Interviewer: The target is an HPA2-related histone acetyltransferase from Hahella: MHDQPSNARLGADSNLANPTTPMLTIDIRAATCADATPISHLMTQLGYAVSPQETSVRITQIAERGGETFIAEKDGVAVGCIQASMDVRLAEGCFGEIISLVVDENGRGLSVGKQLIMAASEWLQERGCERLRVRCNAVRLEALEFYGKLGFEHMKQQSILEKSIG

The starting antibody Fv is: VH: EVQLVESGGGLVQPGGSLRLSCAASGFKFSAYPMNWVRQAPGKGLEWVSYISSDGSYIYYADSVKGRFTISRDNAKNSLYLQMNSLRAEDTAVYYCARENDNHMHLIGFDHWGQGTLVTVSS VL: DIQLTQSPSSLSASVGDRVTITCQASQDIDDNLNWYQQKPGKAPKLLIYDASTLYTGVPSRFSGSGSGTDFTFTISSLQPEDIATYYCQQLNSNGTYTFGGGTKVEIK

Folding the sequences together gives this model.
Amino acid sequence: MHDQPSNARLGADSNLANPTTPMLTIDIRAATCADATPISHLMTQLGYAVSPQETSVRITQIAERGGETFIAEKDGVAVGCIQASMDVRLAEGCFGEIISLVVDENGRGLSVGKQLIMAASEWLQERGCERLRVRCNAVRLEALEFYGKLGFEHMKQQSILEKSIG
Amino acid sequence: EVQLVESGGGLVQPGGSLRLSCAASGFKFSAYPMNWVRQAPGKGLEWVSYISSDGSYIYYADSVKGRFTISRDNAKNSLYLQMNSLRAEDTAVYYCARENDNHMHLIGFDHWGQGTLVTVSS
Amino acid sequence: DIQLTQSPSSLSASVGDRVTITCQASQDIDDNLNWYQQKPGKAPKLLIYDASTLYTGVPSRFSGSGSGTDFTFTISSLQPEDIATYYCQQLNSNGTYTFGGGTKVEIK
């Protein structure tokens, strides 16, 4: 049940609720600004340059702008986080998007990524969204396989075009 | 502390074989893709081979394809490079490198070993 | 096969100078370009990923820019400890990597 395929660096997914199997001690909840320091530490350990102060501001901004941040904890220690957004588009209506998913190496093999996606999906469903998207760099074969095993299907590739307006 | 220690380098004749090892410690080895990178004396870096975290995806540079085999043993925290049919141009310091690839970003080779020298000469 | 051409192959500059290194890809690689520093006798260290994002712990005097085929690496004020060879690196969609030829930076 826990042997993950190759693209699930997260590990291994696998144990659905079973009365005889001890549950992993992963606790998933909405993050608040009080979580800025542990989330910042998680991001820094994974190679990102972000401060607790920046993280606190961004958690608040995400919530104010129709998104949500979830934190995964094992024995009180942050082992992952997910940023999801809900967006309403004139042509497409409402959909959700996974903006960021980060899983610590100690959370890999414990289905942390899957559980974070399930929490984000539930949050979106409660808000009336029935579609969830993720954008992956096409060179990320392991990530693409991970999402495929979770039921995501390839839709399209798009160019990202950027212009400075400041 | 993340540590990667290569071993198994040495002097070998053309056409010979060598097996390199990389012992990993201080991190969860099974959570990371691993790479071999080589550097000929006085030359630049050349990527050699990639292996995914569970070993199911493997890629090689064209210059070594068919001659080199990358493998890993996650239970022993070890990465290997079997080098066969060695040529003079394979002479280099061989590094193992940990790839930081989380689901949202490919950050790159964030930790490297100190290298082991392979010399292919008659 | 994607080729990366670095320019210049070497340079000398004074402490405090602005240093600029370029990397040109043989085809469009989006922003999938990294920069590494290698000091003499040492293994390389990651400085920049995704063309412009600093890796954690890297001093802010280092920066990168560009996308597509043309990339630039800058040291805003050269320090003595920045004596090294700098390499660009790309990943293509088949999971392989390519390094540039390197740029050796020396102090005058």
């Amino acid at each position: 049940m826990h042997d993950q395929p190759s693209n699930a660096r997260l590990g291994a997914d696998s144990n659905l609720a079973n009365p005889t199997t001890p549950m992993l001690t992963i606790d998933i909840r909405a993050a608040t600004c009080a979580d800025a320091t542990p989330i910042s530490h998680l991001m820094t350990q994974l190679g990102y340059a972000v401060s607790p102060q920046e993280t606190s501001v961004r958690i608040t901004q995400i919530a104010e702008r129709g998104g949500e941040t979830f934190i995964a904890e094992k024995d009180g220690v942050a082992v992952g986080c997910i940023q999801a957004s809900m967006d309403v588009r004139l042509a497409e209506g409402c959909f959700g998007e996974i903006i960021s998913l980060v899983v610590d190496e100690n959370g890999r093999g414990l289905s942390v990524g899957k559980q974070l996606i399930m929490a984000a999906s539930e949050w979106l469903q409660e808000r009336g969204c029935e579609r969830l998207r993720v954008r992956c760099n096409a060179v990320r074969l392991e990530a693409l396989e991970f999402y495929g095993k979770l039921g995501f299907e390839h839709m399209k590739q798009q160019s990202i075009l950027e212009k400075s307006i400041g | 502390e993340v540590q990667l220690v290569e071993s198994g380098g040495g002097l070998v004749q053309p056409g010979g074989s060598l097996r390199l090892s990389c012992a990993a410690s201080g991190f969860k080895f099974s959570a990371y893709p691993m790479n071999w990178v080589r550097q000929a004396p006085g030359k630049g870096l050349e990527w050699v081979s990639y292996i995914s975290s569970d070993g199911s995806y493997i890629y090689y540079a064209d210059s070594v394809k068919g001659r080199f085999t990358i493998s890993r043993d996650n239970a022993k925290n070890s990465l290997y490079l079997q080098m066969n049919s060695l040529r003079a141009e394979d002479t280099a310091v061989y590094y193992c490198a940990r790839e930081n690839d989380n689901h949202m970003h490919l950050i790159g080779f964030d930790h490297w070993g100190q290298g082991t020298l392979v010399t292919v000469s008659s | 096969d994607i080729q990366l051409t670095q320019s210049p192959s070497s340079l000398s500059a004074s402490v405090g100078d602005r240093v600029t290194i370029t990397c040109q890809a043989s085809q469009d690689i989006d922003d999938n370009l990294n920069w590494y520093q290698q000091k003499p006798g040492k293994a390389p260290k990651l400085l920049i990923y995704d063309a412009s994002t600093l890796y954690t712990g890297v001093p802010s005097r280092f920066s990168g820019s560009g996308s597509g085929t043309d990339f630039t690496f800058t040291i805003s004020s050269l320090q003595p400890e920045d004596i090294a060879t700098y390499y660009c690196q790309q990943l293509n969609s088949n999971g392989t990597y390519t390094f540039g030829g390197g740029t050796k930076v020396e102090i005058k």

Where does it sit?

Designer: Heavy-chain CDR-H3 lies across Y48, L101 and R140, CDR-H1 meets E105 and R108, and CDR-H2 reaches L141, E142 and E145. Light-chain contacts include G47 and Y48. Target residues are unprefixed, H: and L: mark the antibody chains, and numbering is sequential along each. All structures and binding effects here are model predictions, not experimental findings.

Interviewer: H:H105 hydrogen-bonds to Y48 and packs against it. What does H:H105W do?

Designer: It is predicted to impair binding. No reliable pose emerges, perhaps because the double ring is too bulky here. The starting design remains the current lead.

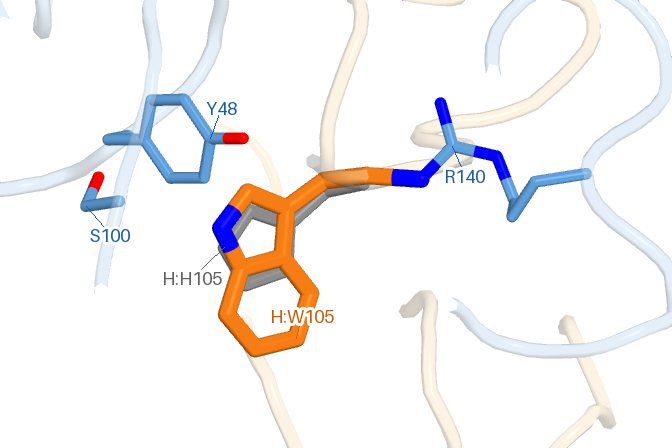
H:H105W near Y48, S100 and R140, with the old side chain gray, the new one orange and target residues blue. Dashes in these pictures mark polar contacts in a single prediction; the text counts only contacts that most of the models share.

Interviewer: Consider H:F27K, H:Y32W, H:D101F and H:N102D together. H:F27 grazes E105, H:Y32 hydrogen-bonds to it, H:D101 forms a salt bridge with R140, and H:N102 bonds to Y48 and R140.

Designer: Predicted affinity increases, and this variant becomes the current lead. In a shifted pose, H:W32 keeps the E105 bond and adds R108, H:F101 packs against R108 and E142, H:D102 holds Y48, and H:K27 has no stable contact. Broader aromatic packing may help, but no single swap can take the credit.

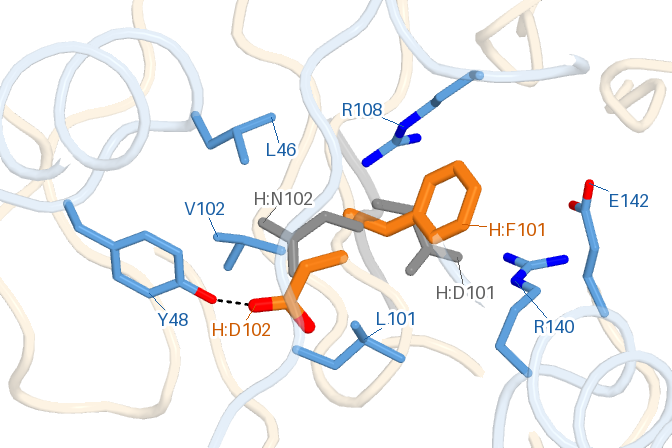
H:N102D and H:D101F among Y48, R108, R140 and E142.

Interviewer: And H:D102W, replacing the aspartate bonded to Y48?

Designer: Predicted affinity decreases sharply, with no dependable pose. Tryptophan probably crowds a spot suited to a short polar group.

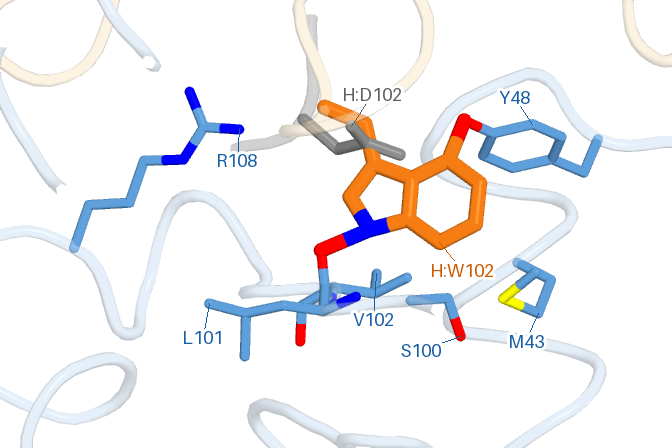
H:D102W near Y48, L101, V102 and R108.

Interviewer: H:K27 has no regular partner. What about reverting it with H:K27F?

Designer: Predicted affinity is essentially unchanged, so the current lead keeps lysine. Phenylalanine only brushes E105, suggesting that the other three swaps account for the earlier gain.

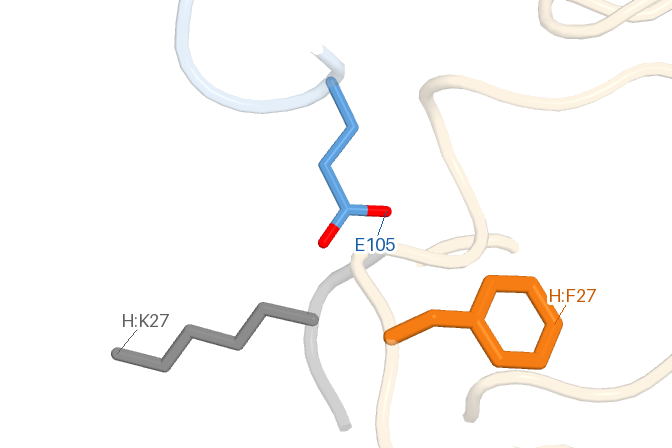
H:K27F beside E105, with the old binder overlaid on the new pose.

Interviewer: Its neighbor H:K28 rests against E105. How does H:K28H fare?

Designer: It is predicted to diminish binding greatly. Histidine adds hydrogen bonds to N106 and the E105 backbone, so its contacts don't explain the drop. Losing a positive charge near the glutamate might matter.

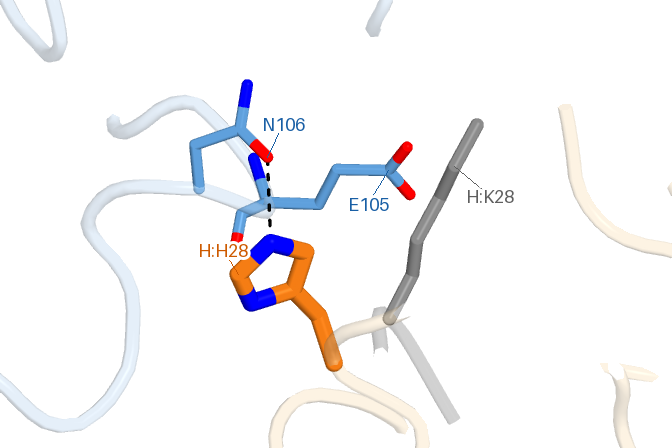
H:K28H with E105 and N106.

Interviewer: Take H:R98K, H:F101P, H:I107S and L:Y49H. H:R98 pairs with E105, H:F101 contacts R108 and E142, and the other two lean on Y48.

Designer: The set is predicted to impair binding severely. H:K98 keeps the salt bridge and L:H49 still meets Y48, but H:S107 only skims R140 and H:P101 lacks a lasting contact. Lost packing is a plausible cause, though no swap is isolated.

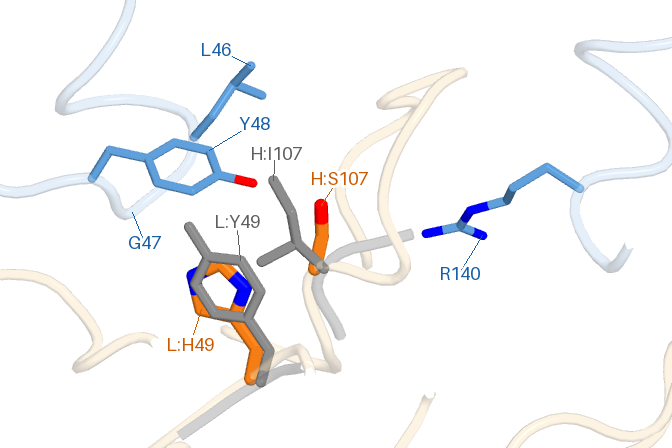
L:Y49H and H:I107S near L46, G47, Y48 and R140.

Interviewer: What about H:W32M, H:Y50D, H:S53H and L:N92K? H:W32 covers E105 and R108, H:Y50 bonds to R140 and E142, H:S53 bonds to E142, and L:N92 grazes V139.

Designer: Predicted affinity decreases, and the antibody docks differently. H:D50 pairs with R108, H:H53 bonds to E105, L:K92 brushes G109, and H:M32 has no steady partner. The new polar contacts apparently don't replace the old arrangement.

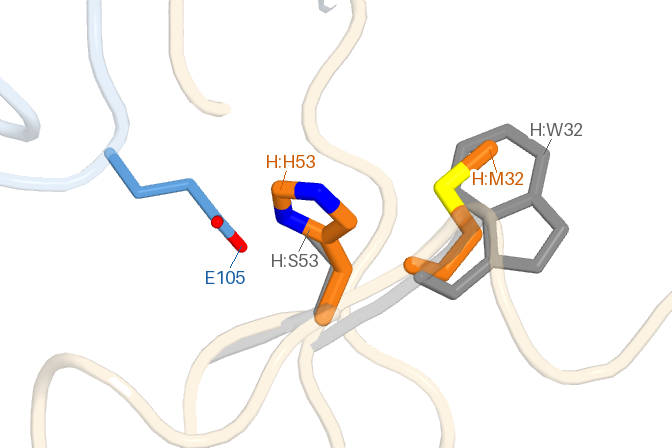
H:W32M and H:S53H near E105, with the old binder overlaid on the new pose.

Interviewer: Another variant combines H:W32S, H:Y57W, H:H103Y and L:N92F. Besides the contacts at H:W32 and L:N92, H:Y57 meets L141 and E145, and H:H103 sits among L101, V103, F146 and Y147.

Designer: Together they are predicted to diminish binding. Three positions keep their partners, while H:S32 hardly reaches E105. That makes the missing tryptophan a suspect, without proving it responsible.

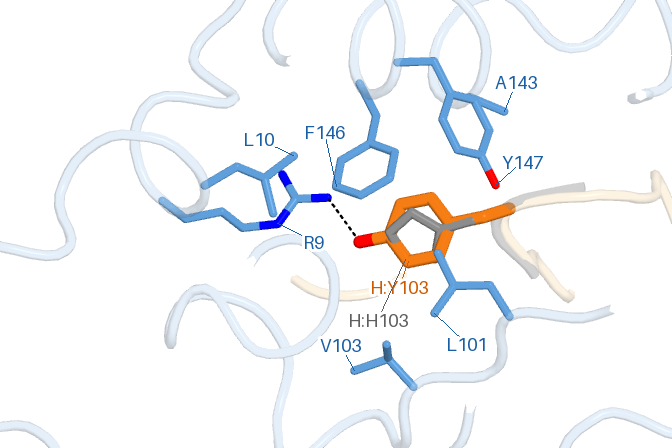
H:H103Y among L101, V103, F146 and Y147.

Interviewer: And H:K28Y, H:Y50E, H:S56H and L:N32T? H:K28 touches E105, H:Y50 holds R140 and E142, H:S56 skims E145, and L:N32 bonds to N137.

Designer: Predicted affinity decreases steeply. With no trustworthy pose, the cause is unclear, although glutamate at H:50 could repel E142, and the lysine at H:28 is again gone.

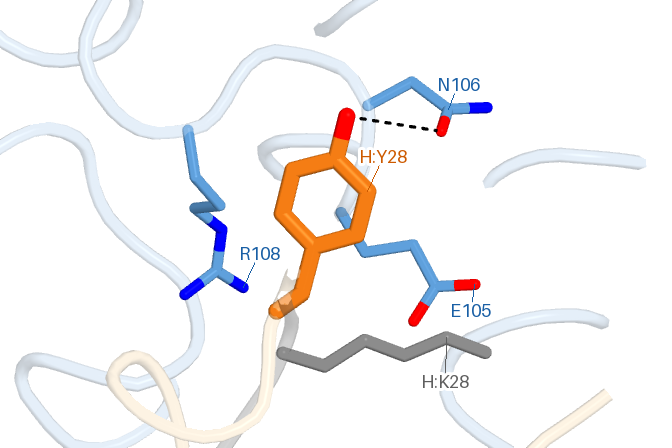
H:K28Y near E105, N106 and R108.

Interviewer: H:D102E lengthens the acid bonded to Y48 by one carbon. What happens?

Designer: That is predicted to impair binding heavily. Glutamate trades Y48 for L46 packing and a salt bridge with R108, while H:F101 loses its backbone bond to R108. As with tryptophan, a longer side chain seems to fit poorly.

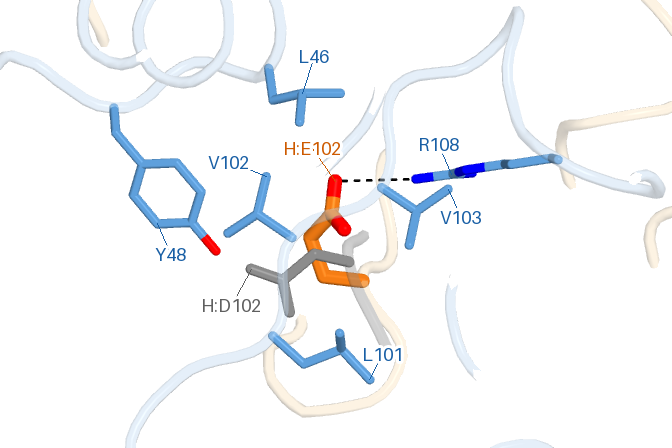
H:D102E near L46, Y48 and R108, with the old binder overlaid on the new pose.

Interviewer: H:F101 lies against R108 and E142. What about H:F101L?

Designer: Predicted affinity decreases greatly, and no convincing pose remains. Leucine is hydrophobic too, but like proline it lacks the flat ring that probably suits these long charged side chains.

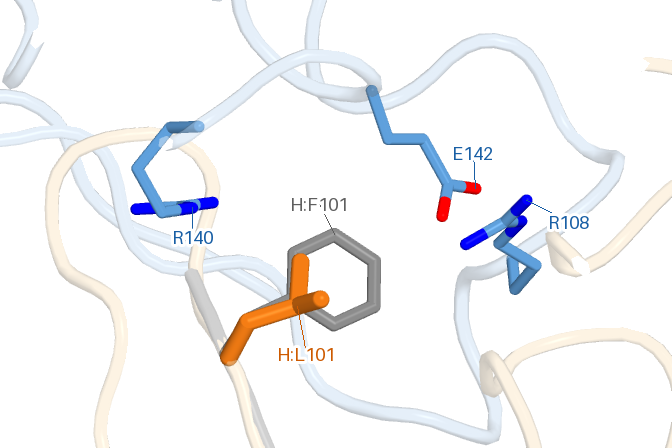
H:F101L with R108, R140 and E142.

Interviewer: How about H:A31Q, where alanine nestles against R108?

Designer: The swap is predicted to diminish binding sharply. The pose becomes uncertain, possibly because glutamine needs more room than R108 leaves.

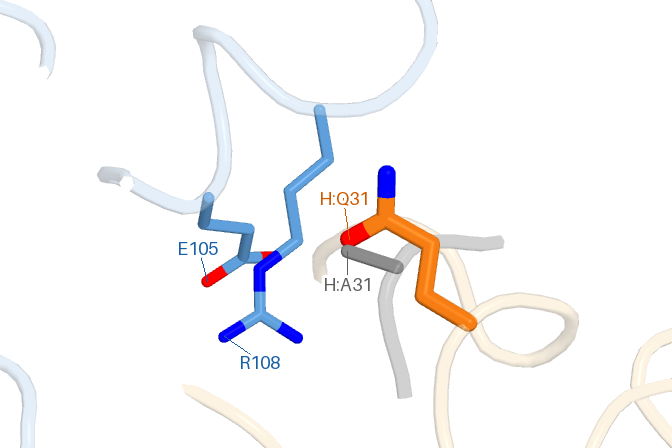
H:A31Q beside E105 and R108.

Interviewer: In the current lead, H:H105 only grazes Y48. What does H:H105Y do?

Designer: It is predicted to improve binding and joins the current lead. Tyrosine hydrogen-bonds to the I99 backbone. Its single ring and hydroxyl may provide reach without the width of tryptophan, though that swap was made in a different background.

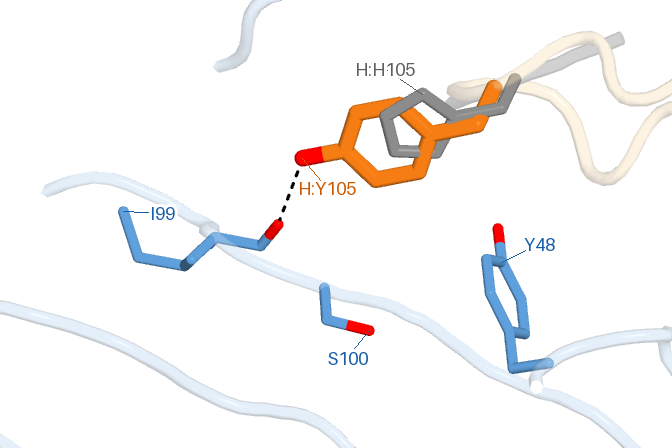
H:H105Y near Y48, I99 and S100.

Interviewer: Consider H:A31T, H:S56K, H:I107V and L:N92T. H:A31 contacts R108, H:I107 packs against Y48, and H:S56 and L:N92 brush E145 and V139, respectively.

Designer: Predicted affinity decreases substantially. Yet H:T31 keeps R108, H:K56 gains a salt bridge with E145, H:V107 moves to L46, and L:T92 still brushes V139. These contacts offer no clear explanation, though H:31 has again grown.

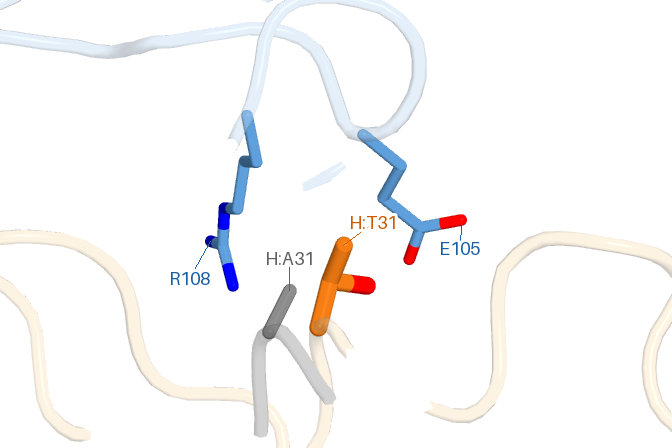
H:A31T beside E105 and R108.

Interviewer: L:T56 touches G47 and A49, with a backbone-to-backbone hydrogen bond to G47. What about L:T56I?

Designer: This is predicted to boost binding, and it is carried into the current lead. Isoleucine preserves that bond and extends the packing to T44 and Y48. A larger nonpolar side chain likely covers this stretch better.

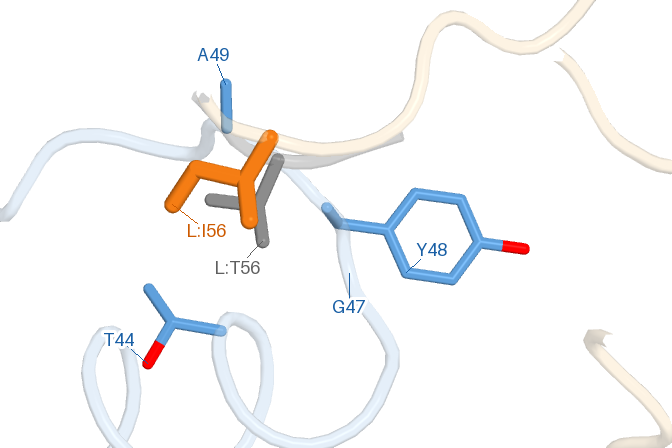
L:T56I with T44, G47, Y48 and A49.

Interviewer: H:M104 lies against I99, S100, L101 and V134. And H:M104E?

Designer: It is predicted to impair binding drastically, leaving no credible pose. Burying a charge in this mostly nonpolar patch is probably costly.

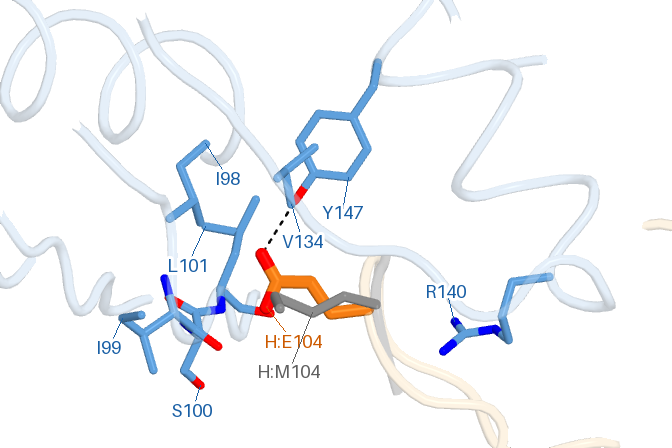
H:M104E among I99, S100, L101 and V134.

Interviewer: H:A31 now packs against E105 and R108, and its backbone bonds to R108. What does H:A31V do?

Designer: Predicted affinity decreases considerably. The pose shifts, valine keeps only the R108 packing, and H:Y50 loses R140 and E142. Together with glutamine and threonine, this suggests little room beyond a methyl group.

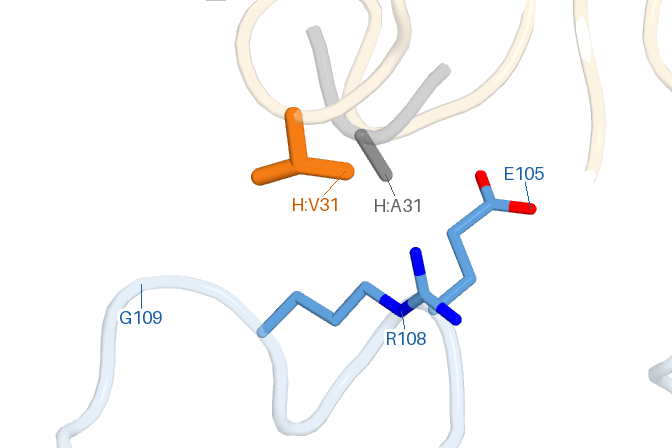
H:A31V near E105, R108 and G109.

Interviewer: Which design comes out best overall?

Designer: The one carrying H:F27K, H:Y32W, H:D101F, H:N102D, H:H105Y and L:T56I. It is predicted to improve binding greatly over the start, with moderate confidence in the modelled interface.

Its sequence is: VH: EVQLVESGGGLVQPGGSLRLSCAASGKKFSAWPMNWVRQAPGKGLEWVSYISSDGSYIYYADSVKGRFTISRDNAKNSLYLQMNSLRAEDTAVYYCARENFDHMYLIGFDHWGQGTLVTVSS VL: DIQLTQSPSSLSASVGDRVTITCQASQDIDDNLNWYQQKPGKAPKLLIYDASTLYIGVPSRFSGSGSGTDFTFTISSLQPEDIATYYCQQLNSNGTYTFGGGTKVEIK

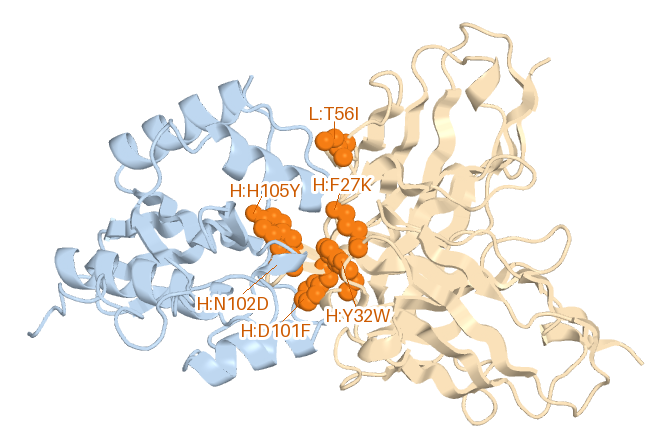
The whole final complex, with the target pale blue, the binder pale orange and side chains that differ from the start as orange spheres.

Interviewer: So what does this target want from a binder?

Designer: The predictions favor a closely fitted CDR-H3. In the best design, aromatic H:F101 packs against R140, E142 and A143, while short, acidic H:D102 pairs with R108 and bonds to the V103 backbone. H:H103 meets L101, V103 and F146, nonpolar H:M104 covers I99 and V134, and H:Y105 packs against L46 and Y48 while bonding to S100.

Around E105 and R108, they favor lysine at H:28, tiny alanine at H:31 and probably tryptophan at H:32, whereas H:27 accepts lysine or phenylalanine. H:Y50 and H:Y57 contact the region from R140 to E145, though neither is varied alone. Hydrophobic L:I56 suits the stretch from T44 to A49.

They disfavor larger side chains at H:31 and H:102, removing the ring at H:101, an acid at H:104 and tryptophan at H:105. An added hydrogen bond or salt bridge is no guarantee, since several variants gain one while predicted affinity decreases.